Nanobody substitutions against a probable thymidylate kinase

The target is a probable thymidylate kinase from Thermoproteaceae.

Target sequence: MAFVAIEGIDGSGKSTVISLLEKKLPRVYATREPSSGPIGRLIKEWALKGGSVDPHVDALLFAADRIEHYKREIEPRVREGYIVISERYIESSIAYQGAAGVSREFVKYINSLVPKPDLTIILDVDPSIAEARIRQRGGAEKYEYLSFLRKVREIYLARAAEEGYPVIDASRRPEEVAADVAELIKRVVRFK

Starting nanobody, numbered sequentially rather than by an antibody scheme: QVQLVESGGGSVQPGESLRLSCQASGRTIRYFSMAWYRQAPGKQRELVARISNDGETTYGDSAWGRFTISRDNTRNTVYLQMTSLNVEDTAVYYCNGVRPNALEEGLVLSYWGRGTQVTVSS

Modelled complex:
């Protein structure tokens, strides 16, 4: 039926919105990246815990996980008539790895083996909303986390402008955000 | 892991200058935001200067206009040029490096040096 990616920084409410969409739309298959597959587990348990020495390693692992995730989970469910909603996809790699110092051109190239979603939606918030998510209490760490998220947000917004992605103000109540997202999805499904 | 070693501290008179260096090993600092913090006796650690991985700088209130942070990624080193020093600048100066962990919410990789003493006395 359709493949939808929901993107946004930490604290933008992606998981909550997707849970609400499962109740608002028929035949939703919700998934996320990093995936639950072996490469996704390697990312979560090793790379994201500081095991990799270079953000290009991270970028390559995410791209590899994405090929597996798309072919094993996403593509089959779209063919079975699901609305597949992925929490994060290609734009997450462009935004987060870009903010980490990996060129946009490199990230796009290594992700060229997977198709674009039918719809990509950016849930936009000011990174300050993510302050409550900070597990580390040091001022330096908190500052750098929020500063990093500001860079990620800037890249998301630039990408949305370039590609024509809808940008939704996610500072509003999750129910309002989910209603807006559901309408965008229904529009794409109607035209398919 | 990352080890950070500060050098260049010492005793100077008011009005004089010092240059601090922070040598990193274990990983390149290219992808890190680097910073200098200081802690005077009986006070909380405070920001002196930051420099992001793309070279943008931020200064704490006490350092504005007098101090300059810079980085040399090829030498894996961060510098703090301090001018017009006064007695209130007496502190231990710490180098800090932070790399946010992509998509791991609320966690960052953070490393601190042991510090170098700066003493300004007349």
């Amino acid at each position: 039926m359709a493949f939808v990616a929901i993107e946004g920084i930490d604290g933008s409410g992606k998981s909550t919105v997707i849970s609400l969409l499962e109740k608002k739309l028929p035949r939703v298959y919700a998934t996320r990246e990093p995936s639950s597959g072996p490469i996704g587990r390697l990312i979560k348990e090793w790379a994201l815990k500081g095991g990799s020495v270079d953000p290009h390693v991270d970028a390559l692992l995410f791209a590899a996980d994405r090929i597996e995730h798309y072919k094993r989970e996403i593509e089959p469910r779209v063919r079975e008539g699901y609305i597949v909603i992925s929490e994060r996809y290609i734009e997450s790699s462009i935004a987060y790895q870009g903010a980490a110092g990996v060129s946009r051109e490199f990230v796009k190239y290594i992700n060229s083996l997977v198709p674009k979603p039918d719809l990509t939606i950016i849930l936009d918030v000011d990174p300050s909303i993510a302050e409550a998510r900070i597990r580390q209490r040091g001022g330096a760490e908190k500052y750098e986390y929020l500063s990093f998220l500001r860079k990620v947000r800037e890249i998301y917004l630039a990408r949305a402008a370039e590609e024509g992605y809808p940008v939704i103000d996610a500072s509003r109540r999750p129910e309002e955000v989910a209603a807006d997202v559901a309408e965008l999805i229904k529009r794409v499904v109607r035209f398919k | 892991q990352v080890q950070l070693v500060e050098s260049g501290g010492g005793s100077v008179q008011p009005g004089e200058s010092l240059r601090l260096s922070c040598q990193a090993s274990g990983r390149t600092i290219r992808y890190f935001s680097m910073a200098w913090y200081r802690q005077a006796p009986g006070k909380q650690r405070e920001l002196v200067a930051r420099i992001s991985n793309d070279g943008e700088t931020t200064y704490g209130d006490s350092a504005w206009g007098r101090f300059t942070i810079s980085r040399d990624n090829t030498r894996n080193t961060v510098y703090l040029q301090m001018t017009s020093l006064n007695v209130e600048d007496t502190a231990v100066y710490y180098c800090n490096g932070v790399r946010p962990n992509a998509l791991e919410e609320g966690l960052v990789l953070s490393y601190w040096g042991r510090g170098t003493q700066v003493t300004v006395s007349s």

All structures and effects on binding described here come from computation, not experiment.

With S52N and T58Y, both in CDR2, the modelled association with the target seems to deteriorate. The binder's Ser52 only grazes target Lys151, and Thr58 only grazes target Tyr143. Asn52 brushes target Glu144 instead, while Tyr58 finds no stable partner. The larger side chains appear to add nothing useful, though these faint contacts do not explain the loss.

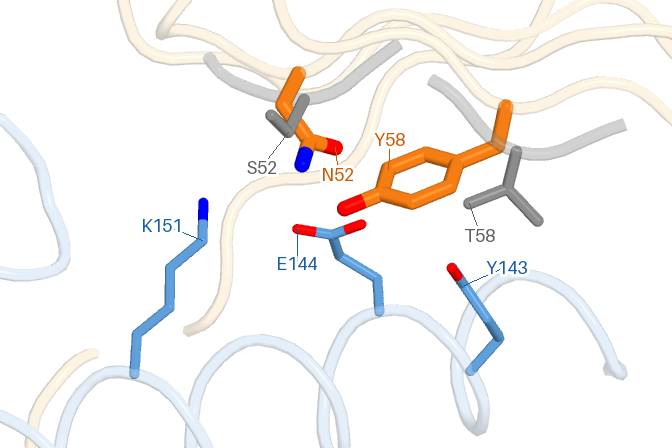
S52N and T58Y near target Tyr143, Glu144 and Lys151, with old side chains in gray, new ones in orange and target residues in blue. Dashes in these pictures mark polar contacts in a single prediction; the text counts only contacts that most of the models share.

The S33F mutant is predicted to bind far less tightly than the parent sequence. Ser33, in CDR1, sits against target Glu144 and hydrogen bonds to it. Phenylalanine cannot make that bond and lies against target Ser147, Phe148 and Lys151 instead. The pose shifts, and binder Tyr31 leaves target His56. The ring's new packing apparently fails to compensate for the lost bond and the displacement.

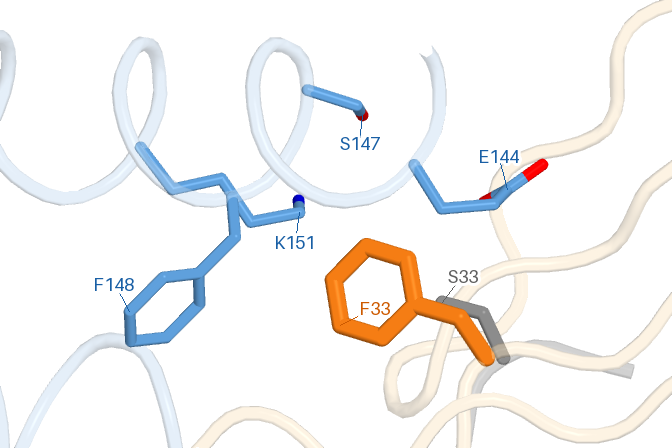
S33F with target Glu144, Ser147, Phe148 and Lys151.

Predicted affinity following E105P turns out much lower. Glu105, in CDR3, lies close to the like charge of target Asp10 but forms a salt bridge with target Arg133. Pro105 contacts target Asp10, Tyr96, Tyr145 and Phe148, yet the bridge is gone, as is the backbone hydrogen bond from binder Gly106 to Tyr145. Losing the charge and constraining the loop probably cost more than the added packing returns.

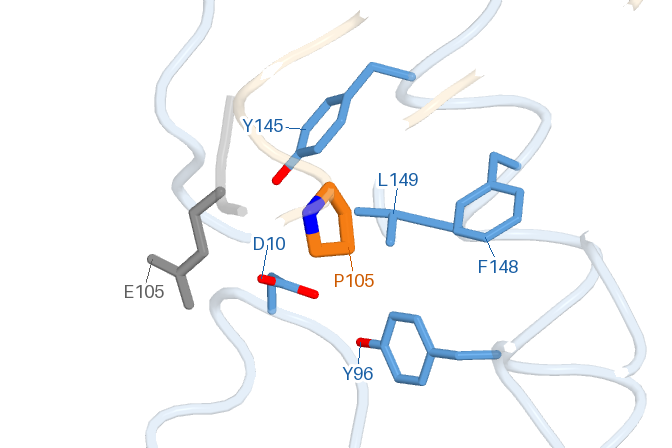
E105P with target Asp10, Tyr96, Tyr145 and Phe148, the old binder laid onto the new pose.

Versus the parent sequence, the CDR3 mutant carrying L103A and L109R binds far worse in the prediction. Leu103 nestles against target Phe62, Arg88 and Tyr96, whereas the short Ala103 only skims Asp10 and Leu48. Leu109 rests on target Gly50, whereas Arg109 merely brushes target Lys49, another positive residue. Lost hydrophobic packing is a likely cause, but the two substitutions cannot be separated.

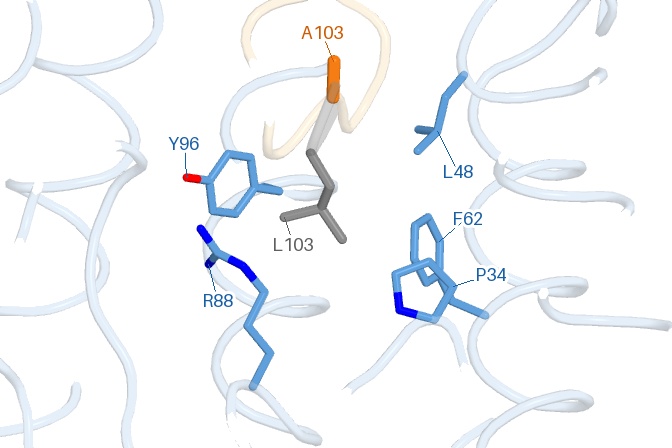
L103A with target Leu48, Phe62, Arg88 and Tyr96.

Put simply, Y31F with V98F is expected to make the binder stick much less tightly. In CDR1, Phe31 keeps the packing of Tyr31 on target Asp54, Pro55 and His56. In CDR3, Phe98 keeps the contact of Val98 with target Glu144 and adds Tyr145. Elsewhere, Ser33 no longer packs on Glu144, and Glu105 loses its salt bridge. The ring at 98 may crowd its neighbours, although the missing hydroxyl at 31 could also matter.

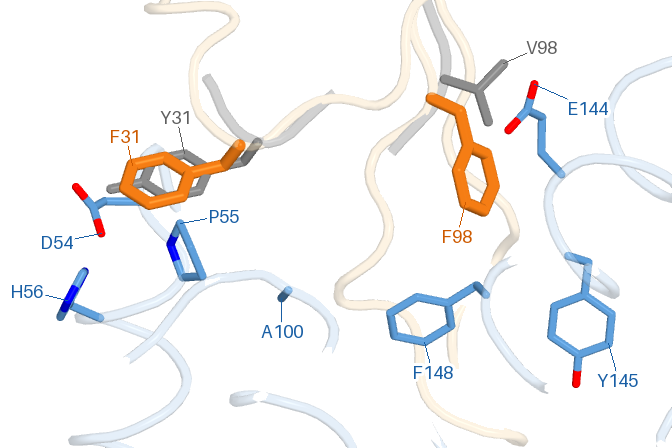
Y31F and V98F with target Asp54, Pro55, His56, Glu144 and Tyr145.

Under R27G and Y31H, the computed affinity moves downward. Arg27, in CDR1, hydrogen bonds to the backbone of target Gly50 and Ser52 and lies along Val53, which glycine hardly reaches. The smaller His31 keeps target Pro55 but gives up Asp54 and His56. The salt bridge between binder Asp54 and target Lys151 also disappears. Both substitutions thin the CDR1 contact, so either could be responsible.

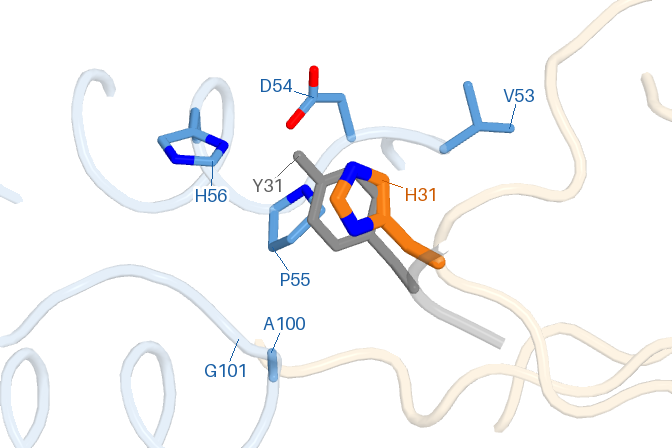
Y31H with target Asp54, Pro55 and His56.

With R99S and N101S in CDR3, the predicted association seems to deteriorate sharply. In the parent sequence, Arg99 forms a salt bridge with target Asp58, and Asn101 touches target Leu48 and hydrogen bonds to its backbone. Serine is shorter than either and has no charge to offer Asp58. The mutant cannot be placed reliably on the target, so its contacts are unknown.

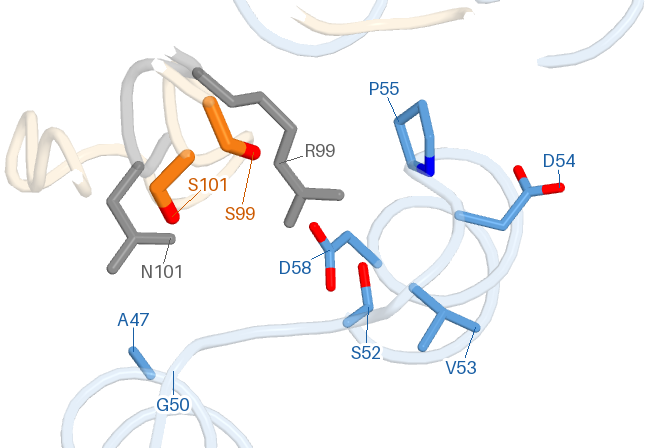
R99S and N101S near target Ala47, Gly50, Ser52 and Asp58.

The R50T mutant should, by prediction, bind far less tightly than the parent sequence. Arg50, in CDR2, lays its long side chain against target Tyr143 and forms a salt bridge with Glu144. Threonine has neither the reach nor the charge. No trustworthy pose emerges, which suggests that this arginine helps anchor the binder.

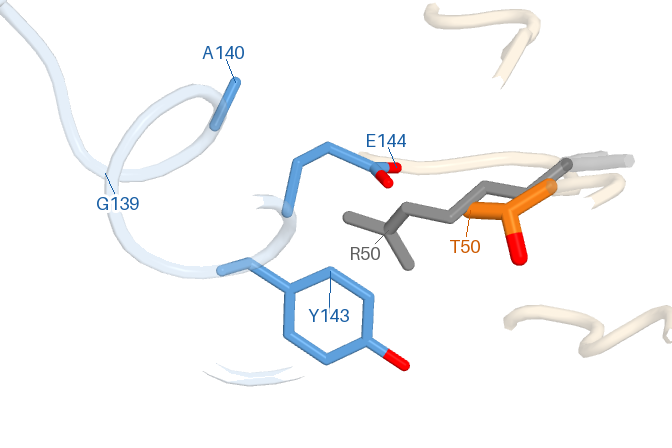
R50T near target Tyr143 and Glu144.

Computed affinity following R50H turns out much lower, again without a dependable pose. Histidine could in principle stack on target Tyr143, but it is shorter than arginine and mostly uncharged at neutral pH. A polar ring therefore seems a poor replacement for the salt bridge to target Glu144.

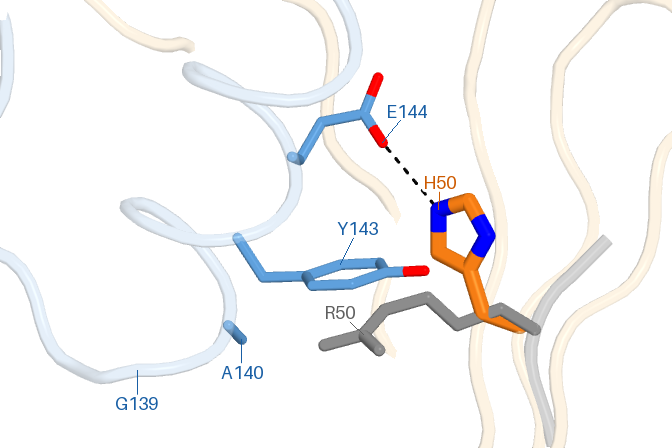
R50H near target Tyr143 and Glu144.

Versus the parent sequence, V98I is predicted to bind better. Val98 touches only target Glu144, while Ile98 extends across Ala140, Glu141 and Glu144 in the same helix. Binder Glu104 loses contact with target Leu48, but the extra methylene probably fills a small gap without disturbing the nearby polar bonds. Even glutamates offer a nonpolar stem to pack against. This mutant becomes the parent sequence.

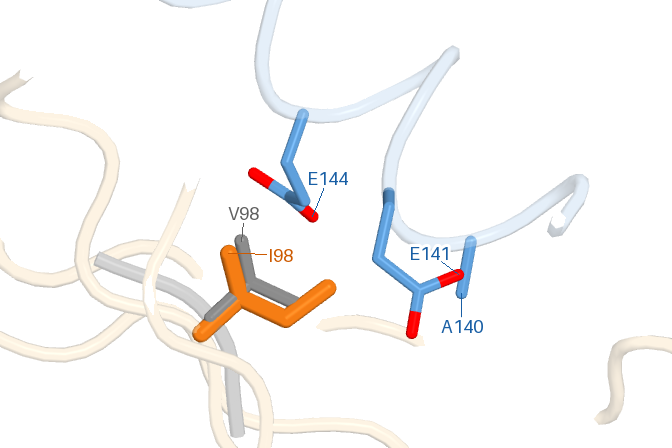
V98I with target Ala140, Glu141 and Glu144.

Put simply, T58S with P100V makes the binder stick more tightly in the model. Ser58 grazes target Tyr143 just as threonine does. In CDR3, Pro100 touches only target Phe148, while Val100 also meets Glu144 and Tyr145. Binder Gly106 and Val108 lose backbone hydrogen bonds to target Arg135 and Gln136, respectively. The broader packing at 100 is a plausible source of the gain, but neither substitution is tested alone. Both join Ile98 in the parent sequence.

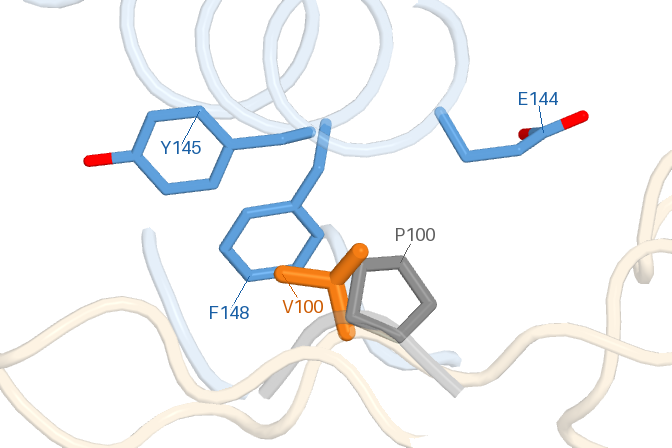
P100V with target Glu144, Tyr145 and Phe148.

Under the reversion I98V, predicted affinity moves downward. Valine gives up target Ala140 and Glu141 and retains only Glu144, and framework Trp112 loses its hydrogen bond to Glu141. Isoleucine is thus favored in this background too, probably for its extra reach, and stays in the parent sequence.

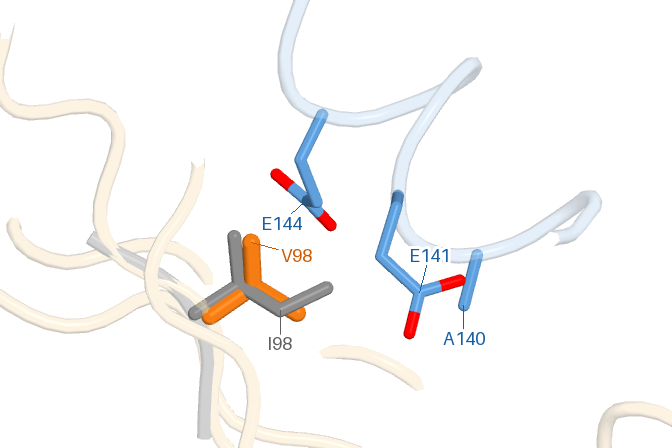
I98V with target Ala140, Glu141 and Glu144.

With R50V, the modelled association seems to deteriorate greatly. The packing on target Tyr143 and the salt bridge to Glu144 give way to contact with Ala140. The pose shifts, bringing framework Tyr37 and Leu47 into new contacts but pulling Trp112 off target Ala140 and Glu141. As with threonine and histidine, the likely shortcoming is the lack of a long, positive side chain.

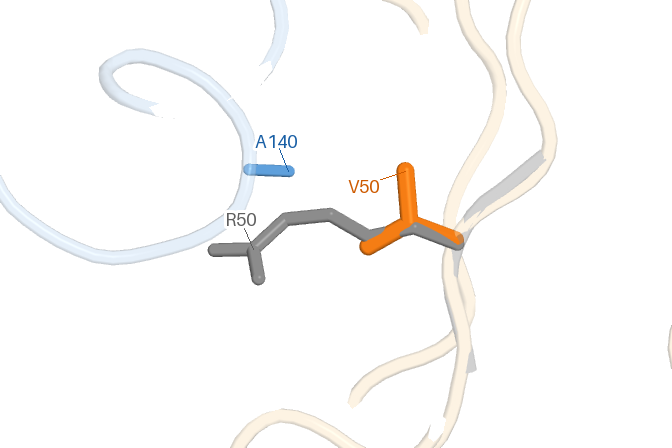
R50V with target Ala140, the old binder laid onto the new pose.

The R99E mutant is expected to bind much less tightly than the parent sequence. Here Arg99 pairs with target Asp58 and also hydrogen bonds to the backbone of target Ser52. Glu99 holds no lasting contact, as might be expected of an acid facing an aspartate. Binder Tyr31 also leaves target His56, and Tyr37 and Trp112 leave Ala140, suggesting that the disturbance spreads across the interface.

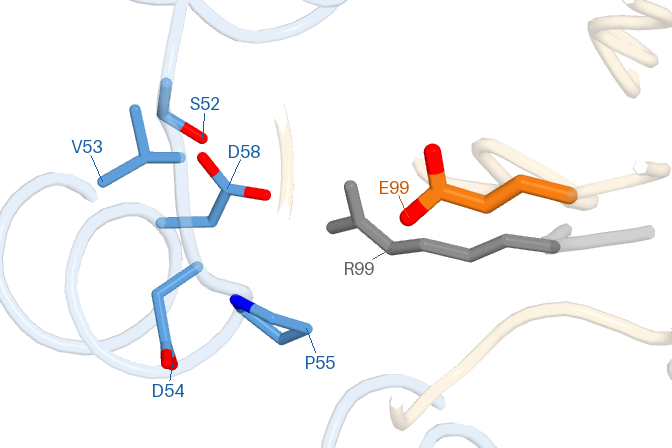
R99E near target Ser52 and Asp58.

Predicted affinity following V100T and V108F, both in CDR3, turns out far lower. Threonine is about the size of valine but more polar, and it keeps only target Phe148, losing Glu144 and Tyr145. Phe108 meets target Arg137, Glu141 and Tyr145, just as Val108 does. Trp112 loses its hydrogen bond to Glu141. The hydroxyl at 100, the bulk at 108 or both may be responsible.

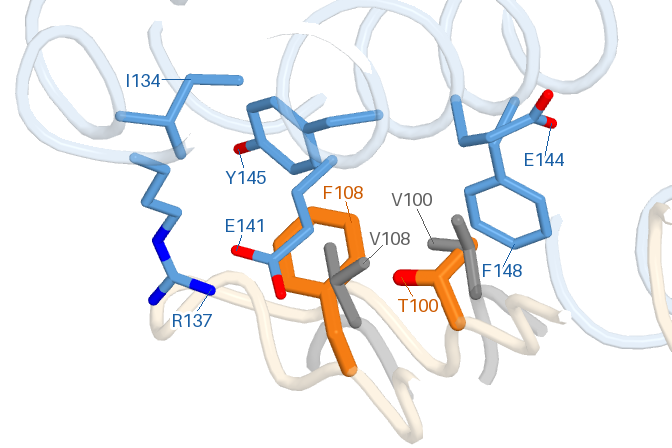
V100T and V108F with target Arg137, Glu141, Glu144, Tyr145 and Phe148.

Versus the parent sequence, S33R is computed to bind worse. Arginine keeps the packing on target Glu144 and replaces serine's hydrogen bond with a salt bridge, but framework Tyr37 and Trp112 come away from target Ala140. Glu144 already has binder Arg50 as a partner, so another positive charge may add little. Together with S33F, this suggests that position 33 suits a small side chain.

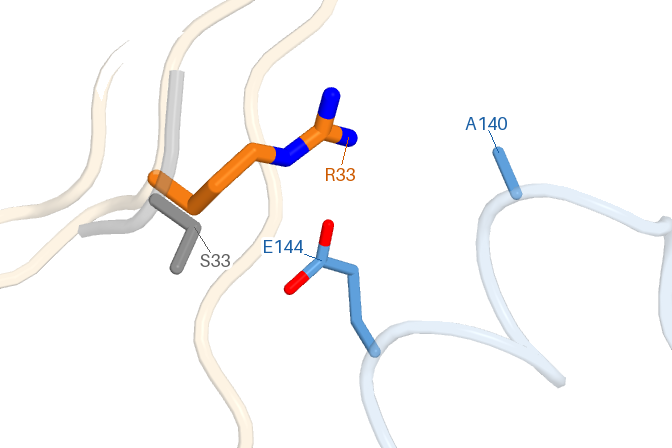
S33R with target Ala140 and Glu144.

Put simply, R99D with L107G is predicted to make the binder stick far less tightly. Asp99 forms no stable contact in place of the bonds from Arg99 to target Ser52 and Asp58. In the same loop, Leu107 only brushes target Gly50, and Gly107 only brushes Arg137. Binder Arg50 loses its packing on Tyr143, and Trp112 leaves Ala140 and Glu141. Charge reversal at 99 could suffice, as in R99E, though glycine may also loosen the loop.

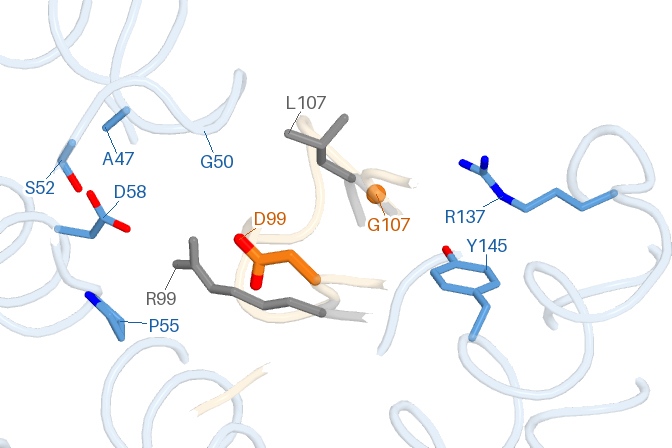
R99D and L107G near target Gly50, Ser52, Asp58 and Arg137.

The best design overall carries T58S, V98I and P100V. It is predicted to bind better than the starting nanobody, and its interface is modelled with confidence.

Final sequence: QVQLVESGGGSVQPGESLRLSCQASGRTIRYFSMAWYRQAPGKQRELVARISNDGETSYGDSAWGRFTISRDNTRNTVYLQMTSLNVEDTAVYYCNGIRVNALEEGLVLSYWGRGTQVTVSS

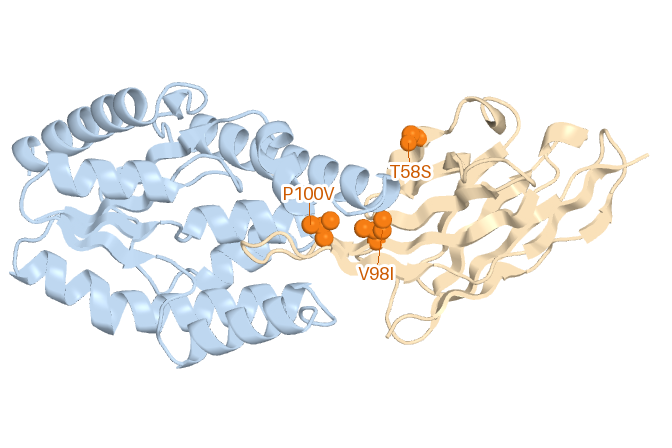
The final complex, with the target in pale blue, the binder in pale orange and the side chains that differ from the start as orange spheres.

The predictions favor a binder with long, positive side chains at two places: Arg50 against target Tyr143 and Glu144, and Arg99 against target Asp58 and the Ser52 backbone. They also favor medium-sized aliphatic residues along the target's helical surface from Ala140 to Phe148. Isoleucine at 98 has direct support, while valine at 100 improves the design only as part of a pair. Small, polar Ser33 suits target Glu144, and framework Tyr37 and Trp112 cover Ala140, with Trp112 also bonding to Glu141. Arg27 and Tyr31 on the target stretch from Ser52 to His56, and Leu103 on target Phe62, look worth keeping, though they are changed only in combinations.

The predictions argue against shortening or neutralizing Arg50, placing an acid at 99, adding bulk at 33 or putting proline at 105. Paired mutants also suggest caution with aromatic rings at 98 and 108 and a polar residue at 100. Modest gains in packing that preserve the pose and both arginine salt bridges fare best.